Mutating a minibinder against a universal stress protein

The target was a universal stress protein from Saliphagus, possibly a single domain of it.

Target sequence: MRILLAYDGSPAAETALGLAISRYGDDELVALYVAEVDPTTYDASAFGGGTDDVPDSDEAEAVLEEARERAVQEGYELETAVEQGSPSDVIAEYADEHGFDQIVMGTHGRQSISEVIVGSTAEQVVRNSPVPVLTVR

Starting binder sequence: RPYFSDFFKYYLFTPNGRYSAGIDEDRGIITIFDEDGNEEEFEYDPDNEDAIDVAERLLEEKVQ

This is the structural model for those sequences.
Amino acid sequence: MRILLAYDGSPAAETALGLAISRYGDDELVALYVAEVDPTTYDASAFGGGTDDVPDSDEAEAVLEEARERAVQEGYELETAVEQGSPSDVIAEYADEHGFDQIVMGTHGRQSISEVIVGSTAEQVVRNSPVPVLTVR
Amino acid sequence: RPYFSDFFKYYLFTPNGRYSAGIDEDRGIITIFDEDGNEEEFEYDPDNEDAIDVAERLLEEKVQ
Repeated sequence: MRILLAYDGSPAAETALGLAISRYGDDELVALYVAEVDPTTYDASAFGGGTDDVPDSDEAEAVLEEARERAVQEGYELETAVEQGSPSDVIAEYADEHGFDQIVMGTHGRQSISEVIVGSTAEQVVRNSPVPVLTVR
Repeated sequence: RPYFSDFFKYYLFTPNGRYSAGIDEDRGIITIFDEDGNEEEFEYDPDNEDAIDVAERLLEEKVQ
């Protein structure tokens, strides 16, 4: 199977990564970081020159490198991807466009410090996903 | 509407969230929710069965 892991570096996303490696380690696992687009991020501030990367590329690489390092510790070579846009829309669309069979994700993101709050991203992904979604707290 | 609660560590959702399975590995119980919030509990043996595999089977039966 091809399994898409939505990964933003939150505690819930790290738990989801561990579960995904443990359960789907014989499958193709791809961790996706979605960089939210902000008009100010794409304006003249990118003027400092010559970067070929998407906005927030340093943050995306740092987050995904942490995921890859965790995966190496567990004996797995994790594929990673970066996309731009609204996380809830992009996650569901990416899974469909690239032929993923399932999404794995945390129930809350980096901004939530409450374990009891389900984030709007997870709710929207579940509502719009063309494939099964496994959520982890 | 997808049904969530904070009582379960894992949820497995069918496409578009019409059904979900809340997994309680400690009690060996999987609770199936529909989009109206109706619930049905199923026992499984956590020593002999994988909770996510059981949840997948139960959800497949609902989606027929």

The structures and binding effects described here, however plausible, were computed rather than measured.

1. The first candidate put leucine in place of the binder's Ile52, a helix residue lying against the target's Arg23 and Leu134. With leucine, the binder was predicted to hold the target about as before. Leu52 reached the same partners, suggesting that either branched hydrocarbon suited this spot. The starting design remained the incumbent.

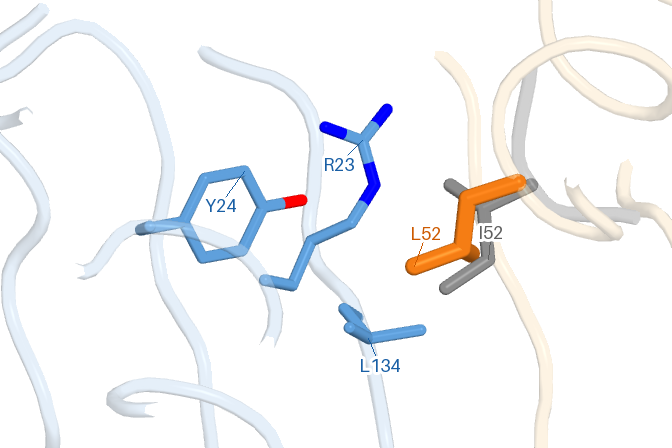
Leucine in place of Ile52 near the target's Arg23, Tyr24 and Leu134, with the old side chain gray, the new one orange and target residues blue. The close-ups each come from a single predicted structure, whose polar contacts are dashed; the text counts only contacts that most of the models share.

2. Glutamine went in place of Phe13, in the binder's first strand. The ring had rested on the target's Val126, Val133 and Thr135, while the backbone hydrogen-bonded to Val133. This candidate's predicted binding fell far short of the incumbent's, and it was dropped. Gln13 kept the backbone bond, but its side chain met only Val126. A polar amide was probably poor cover for this largely nonpolar patch.

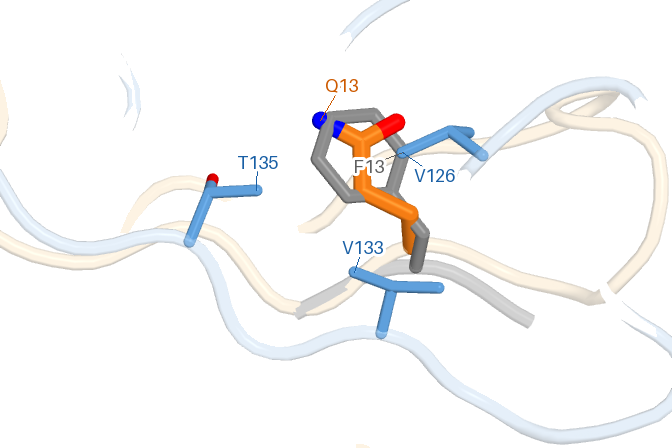
Glutamine in place of Phe13, with the target's Val126, Val133 and Thr135.

3. Next came aspartate in place of Tyr11, whose backbone paired with that of the target's Thr135. The prediction classed this mutation as strongly affinity-reducing, and it was discarded. No reliable bound arrangement emerged. Aspartate favors strands much less than tyrosine does, so it may have undermined the pairing.

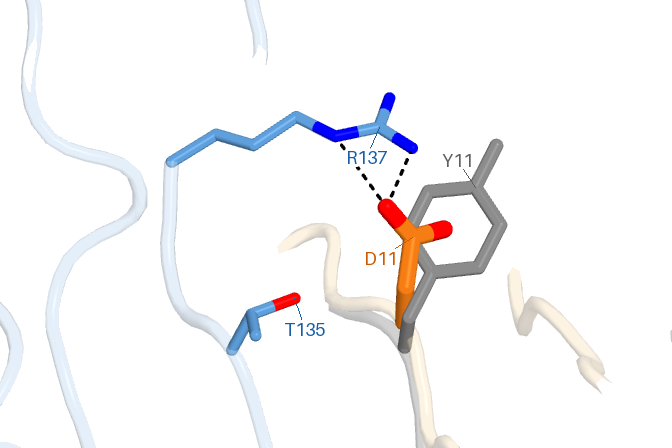
Aspartate in place of Tyr11, with the target's Thr135 and Arg137.

4. This candidate had methionine in place of Arg1, arginine in place of Lys9 and isoleucine in place of Thr14, all in binder loops. Arg1 had no lasting partner, Lys9 shared a backbone bond with the target's Arg137, and Thr14 grazed its Pro132. Computed binding was essentially unaltered, so the incumbent stayed. On the target, Met1 reached Glu123 and Val126, Arg9 leaned on Arg137, and Ile14 settled against Pro132. The binder's Tyr11 gained a hydrogen bond to Thr135, but its Asn16 and Gly17 lost their backbone bonds, perhaps cancelling the gains.

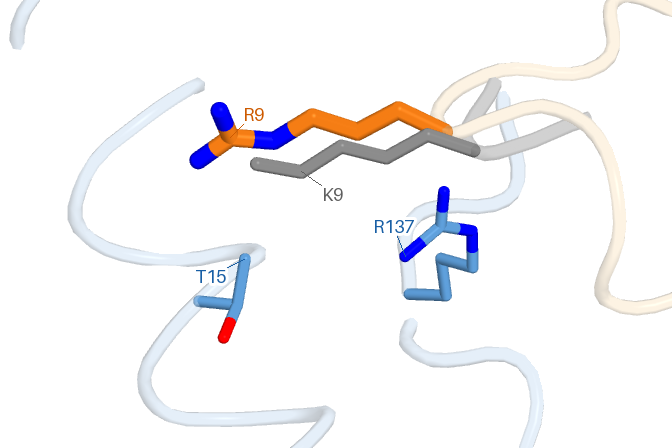
Arginine in place of Lys9, with the target's Thr15 and Arg137.

5. Arginine was tried in place of Glu56, a helix residue salt-bridged to the target's Arg23. The modelled binder held the target about as avidly as before, and the mutation was not kept. Arg56 hydrogen-bonded to the target's Gln102 instead. The lost bridge was probably dispensable because the binder's Asp50 and Asp53 still paired with Arg23.

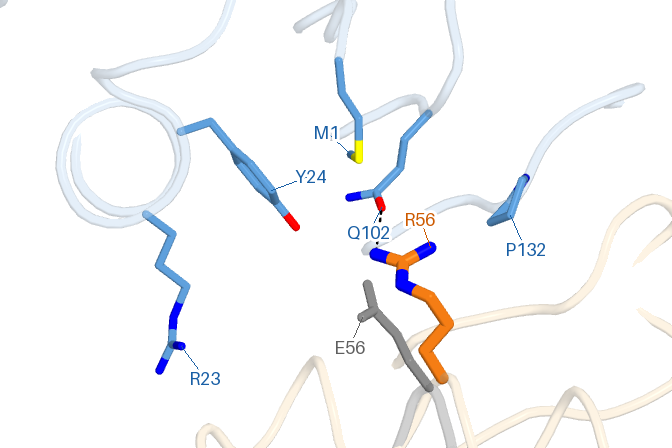
Arginine in place of Glu56, with target residues including Arg23, Tyr24 and Gln102.

6. Tryptophan went in place of Tyr11, the strand residue paired with the target's Thr135. The candidate outperformed the incumbent in predicted binding and succeeded it. Trp11 kept the pairing and made a further hydrogen bond from its backbone to Thr135. That bond had also appeared in candidate 4 without a net gain, and the new ring had no clear target partner, so the contacts did not fully explain the improvement.

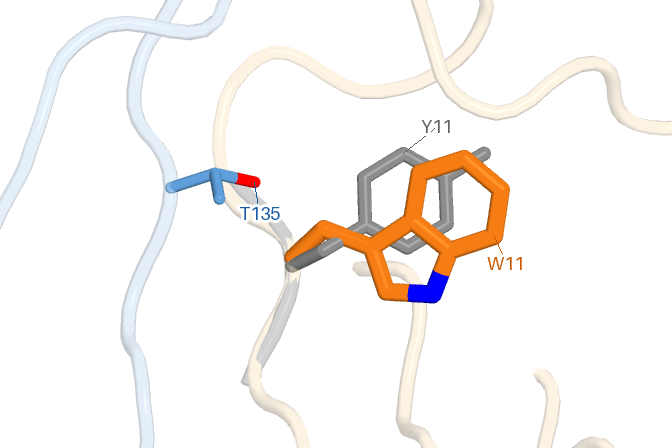
Tryptophan in place of Tyr11, with the target's Thr135.

7. Glutamine in place of Phe13 was tried again, now beside Trp11, removing the ring that covered the target's Val126, Val133 and Thr135. It was classed as sharply lowering predicted affinity and was set aside. Again the side chain reached only Val126, and this time the binder's Asn16 and Gly17 also lost their backbone bonds to the target's Ser129 and Val126. The ring may have helped seat the following loop.

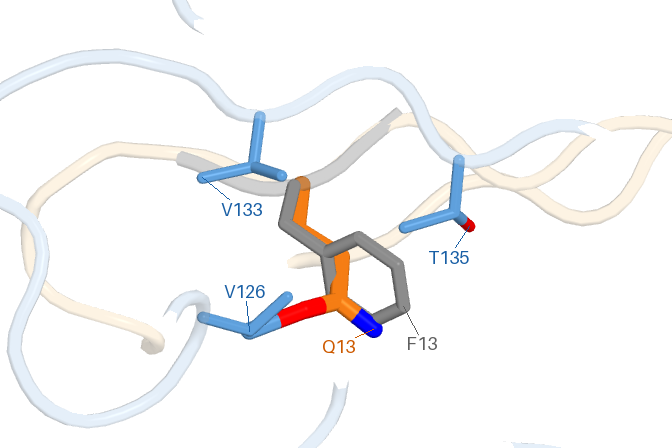
Glutamine in place of Phe13 in the Trp11 binder, with the target's Val126, Val133 and Thr135.

8. This candidate combined glutamate in place of Lys9, alanine in place of Leu12 and tryptophan in place of Phe13. Their respective target partners had been the Arg137 backbone, Leu134, and the patch of Val126, Val133 and Thr135. The calculation gave much weaker binding, and none was retained. Glu9 kept its backbone bond, while Ala12 only brushed Val133 and Leu134. Trp13 still covered both valines and hydrogen-bonded to Thr135. Losing leucine's nonpolar bulk was a plausible cause, but the charge reversal or the larger ring could also have contributed.

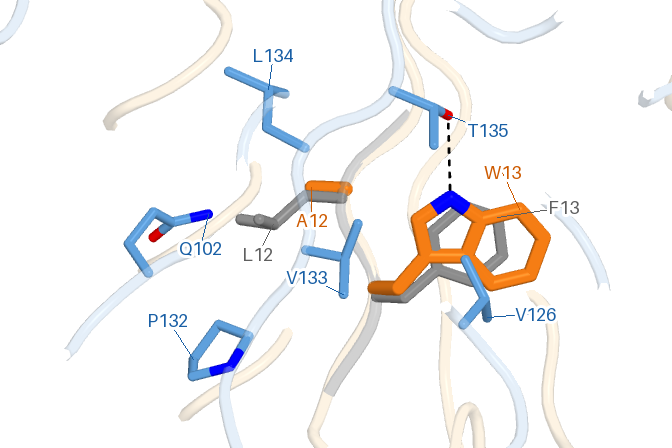
Tryptophan in place of Phe13 and alanine in place of Leu12, with target residues including Val126, Val133, Leu134 and Thr135.

9. Alanine went in place of Pro15, a binder loop residue nestled against the target's Pro130, Val131 and Pro132. With alanine, the binder was expected to bind much as before, and the incumbent stood. Ala15 still met Pro130 and Val131, though not Pro132, and the binder's Phe13 slipped off Val133. A small side chain seemed sufficient, even without proline's rigidity.

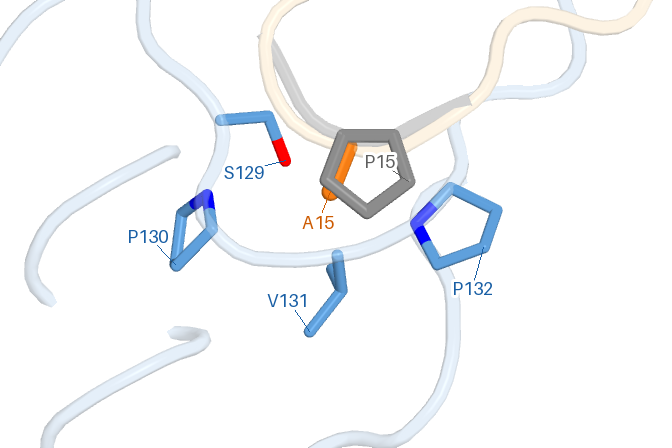
Alanine in place of Pro15, with the target's Ser129, Pro130, Val131 and Pro132.

10. Isoleucine in place of Tyr10 came with tyrosine in place of Trp11 and isoleucine in place of Gly17. Tyr10 had touched the target's Leu19 and Val136, while Trp11 and Gly17 made backbone bonds to its Thr135 and Val126. The candidate underperformed the incumbent in predicted binding and was rejected. Ile10 only skimmed Leu134 and Thr135, and Tyr11 lacked the extra bond to Thr135. Ile17 touched Val126 and Arg127, but its backbone bond vanished, as did that of the binder's Asn16. Undoing the tryptophan gain or crowding the glycine loop could each have been responsible.

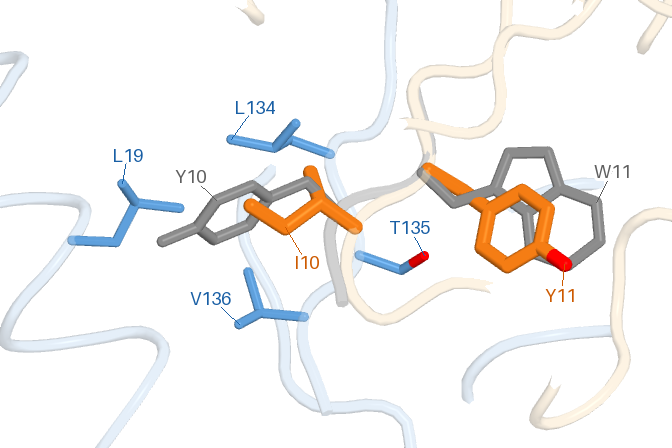
Tyrosine in place of Trp11 and isoleucine in place of Tyr10, with the target's Leu19, Leu134, Thr135 and Val136.

11. Glutamate was put in place of Phe13, the ring over the target's Val126, Val133 and Thr135. The mutation was classed as severely reducing computed affinity and went no further. The binder had no dependable placement on the target. Burying a charge against valines would be costly, consistent with glutamine's poor showing here.

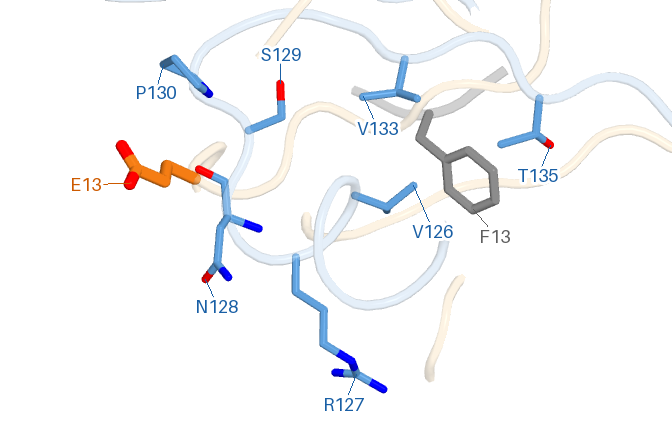
Glutamate in place of Phe13, laid onto the earlier design's pose, with target residues including Val126, Val133 and Thr135.

12. Lysine went in place of Tyr10, the strand residue touching the target's Leu19 and Val136. Tighter binding was computed, and this candidate became the incumbent, carrying Lys10 and Trp11. Lys10 kept Leu19 but gave up Val136, while the binder's Lys9 came to rest against the target's Arg137. Lysine's hydrocarbon stem could plausibly cover Leu19 while its charge stayed in water, though the contacts alone did not show why it beat tyrosine.

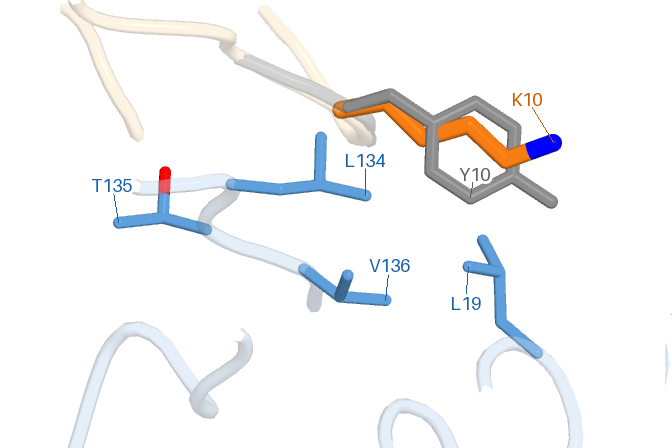
Lysine in place of Tyr10, with the target's Leu19, Leu134, Thr135 and Val136.

13. Serine was tried in place of Glu39, which sat in the binder's fourth strand with no persistent target partner. The binder was predicted to bind about as avidly as before, and the mutation was left behind. Ser39 also stayed clear of the target, which probably explained the indifference.

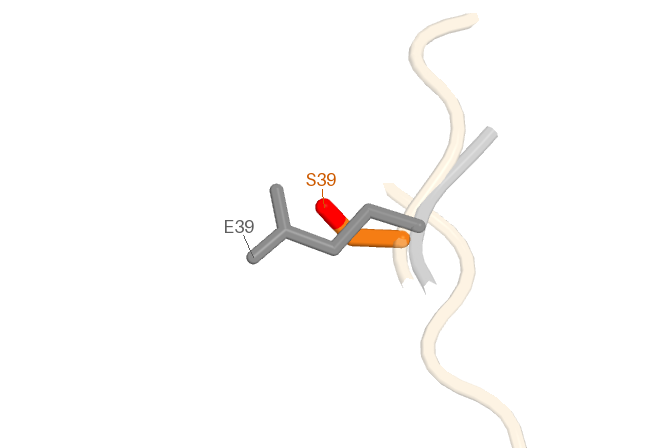
Serine in place of Glu39, with no target residue near enough to draw.

14. Histidine went in place of Asp6, a loop residue whose backbone hydrogen-bonded to the target's Arg137 in the incumbent. The candidate's modelled binding paralleled the incumbent's, so it was not adopted. His6 made no lasting contact, but the binder's Phe7 now lay against Arg137, possibly compensating.

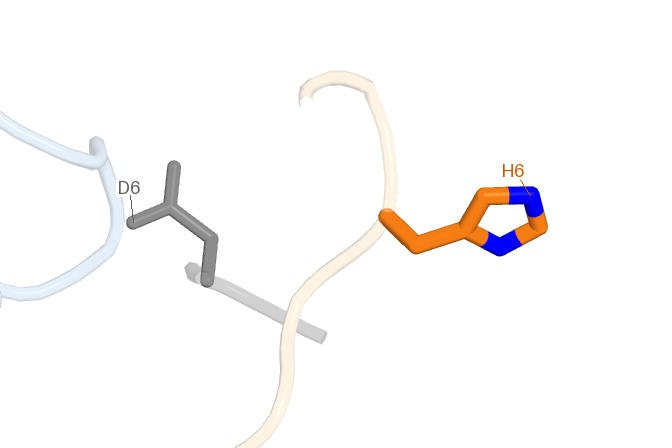
Histidine in place of Asp6, with the old binder laid onto the new pose and no target residue near enough to draw.

15. Leucine went in place of Pro15, which fitted against the target's Pro130, Val131 and Pro132. The prediction marked it as strongly affinity-reducing, and proline stayed. The binder shifted, leaving Leu15 against the target's Arg137. Its Phe13 lost Val133, and its Asn16 and Gly17 lost their backbone bonds. Since alanine had been tolerated, excess bulk was a likelier cause than the loss of proline's ring.

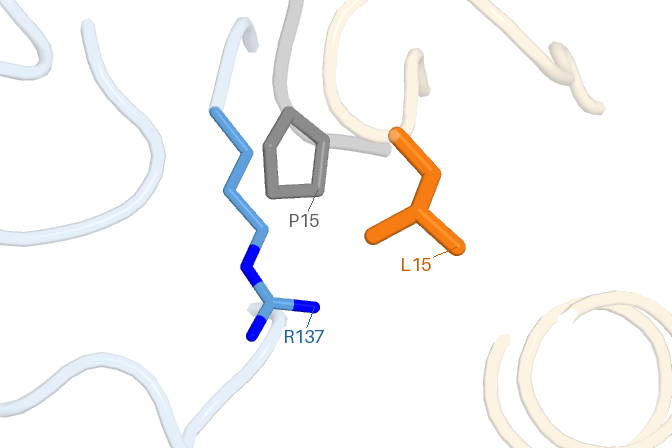
Leucine in place of Pro15, with the old binder laid onto the new pose and the target's Arg137 drawn.

16. This candidate had glutamate in place of Asp50, valine in place of Ile52 and aspartate in place of Glu56. Both original acids formed salt bridges with the target's Arg23, and Ile52 by now touched its Leu19 and Arg23. Computed binding was weaker, and the incumbent remained. Neither new acid held a target contact, while Val52 met Arg23 and Leu134. Preserving charge had not preserved geometry. Giving up the bridge at 56 had been tolerated earlier, so losing the one at 50 as well, or shrinking residue 52, may have tipped the balance.

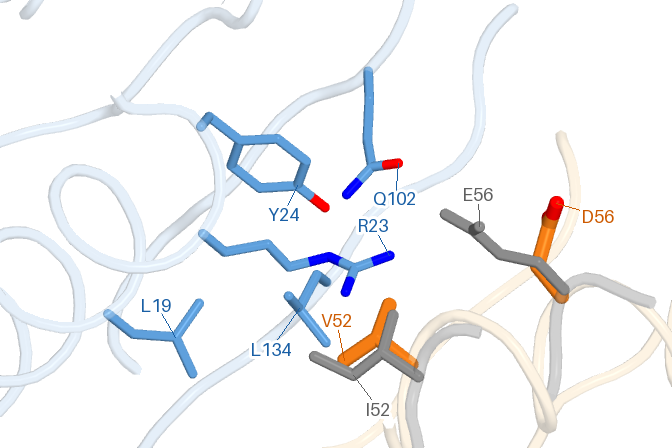
Valine in place of Ile52 and aspartate in place of Glu56, with target residues including Leu19, Arg23 and Leu134.

17. Histidine was tried in place of Ser5, a loop residue without a regular target partner. With histidine, the binder was expected to bind about as it had, and serine was kept. His5 merely grazed the target's Val116, probably too lightly to matter.

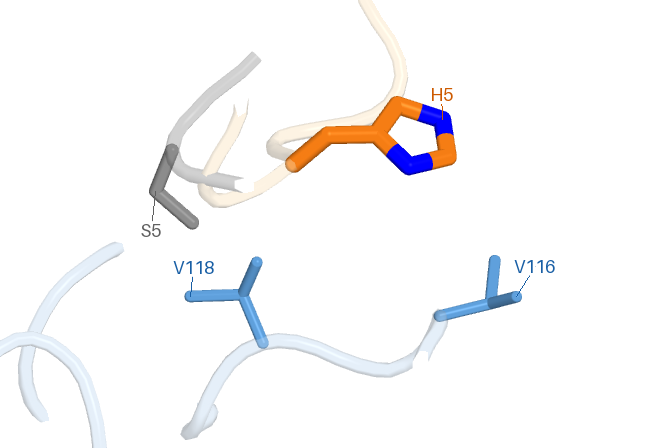
Histidine in place of Ser5, with the old binder laid onto the new pose and the target's Val116 and Val118 drawn.

18. Serine in place of Arg1 came with proline in place of Ser5 and histidine in place of Trp11. Arg1 and Ser5 had no stable target contacts, while Trp11 bonded through its backbone to the target's Thr135. The candidate surpassed the incumbent in predicted binding, and all three mutations were carried forward. Ser1 remained free, Pro5 brushed the target's Val116 and Val118, and His11 preserved the bonding to Thr135. The binder's Asp6 also gained contact with Val118. Proline may have steadied this loop, but no mutation could be credited individually.

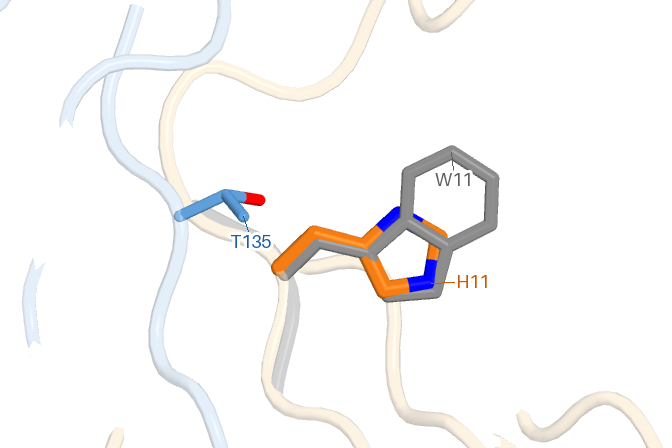
Histidine in place of Trp11, with the target's Thr135.

19. Arginine in place of Phe4 was combined with phenylalanine in place of Lys9 and aspartate in place of His11. Phe4 had lain against the target's Val118 and Glu123, with a backbone bond to Val118. Lys9 and His11 made backbone bonds to its Arg137 and Thr135. The set was classed as greatly reducing predicted affinity and was discarded. No trustworthy complex emerged. Aspartate at 11 had done this alone in candidate 3, so it may have sufficed here, leaving the other mutations' effects unknown.

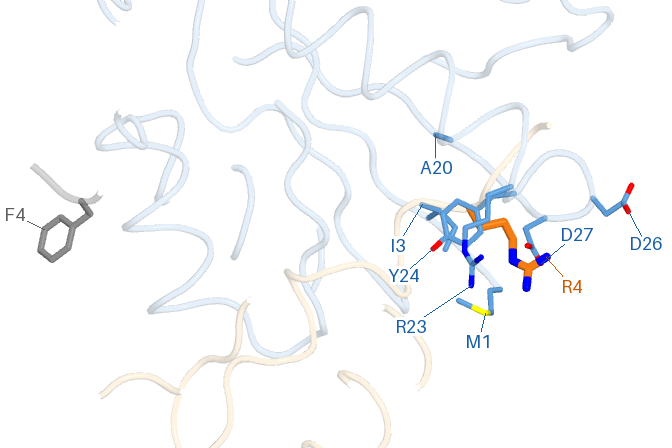
Arginine in place of Phe4, laid onto the earlier design's pose, with target residues including Ala20, Arg23 and Tyr24.

The best design overall was candidate 18, which differed from the start by Ser1, Pro5, Lys10 and His11. Its interface was modelled with confidence, and its predicted binding was far better than the starting design's.

Final binder sequence: SPYFPDFFKKHLFTPNGRYSAGIDEDRGIITIFDEDGNEEEFEYDPDNEDAIDVAERLLEEKVQ

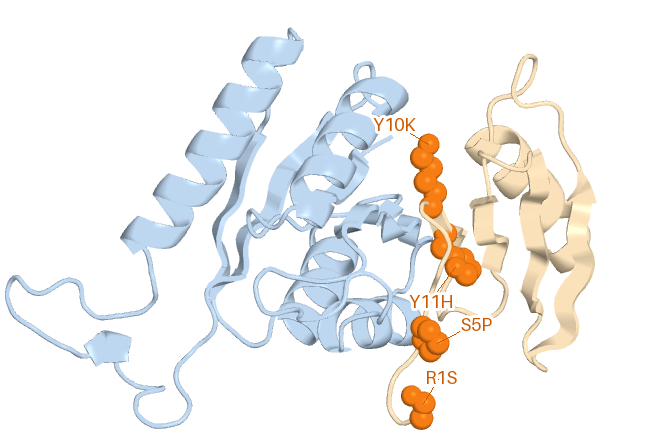
The whole final complex, with the target pale blue, the binder pale orange and side chains that differ from the start as orange spheres.

The predictions favored a binder that laid a strand along the target's edge, with backbone bonds from binder positions 9, 11 and 13 to the target's Arg137, Thr135 and Val133. Along that strand they favored phenylalanine at 13 over the target's Val126, Val133 and Thr135, and a ring at 11, with tryptophan ahead of tyrosine and histidine present in the best design. Lysine was preferred to tyrosine at 10, beside the target's Leu19. Leucine at 12 covered its Leu134, though that role was never tested alone.

Beyond the strand, the models favored a small residue, proline or alanine, at 15 against the target's Pro130 and Val131, followed by Asn16 and Gly17 bonding through their backbones. In the best design, the binder's Tyr3, Phe4, Asp6 and Phe7 lined the target's loop from Val116 to Val118. Isoleucine or leucine suited position 52, with nearby acids placed to reach the target's Arg23, although the one at 56 was dispensable by itself. The predictions argued most strongly against glutamine or glutamate at 13, aspartate at 11 and a bulky leucine at 15, and more tentatively against changing the side-chain lengths at 50, 52 and 56 together.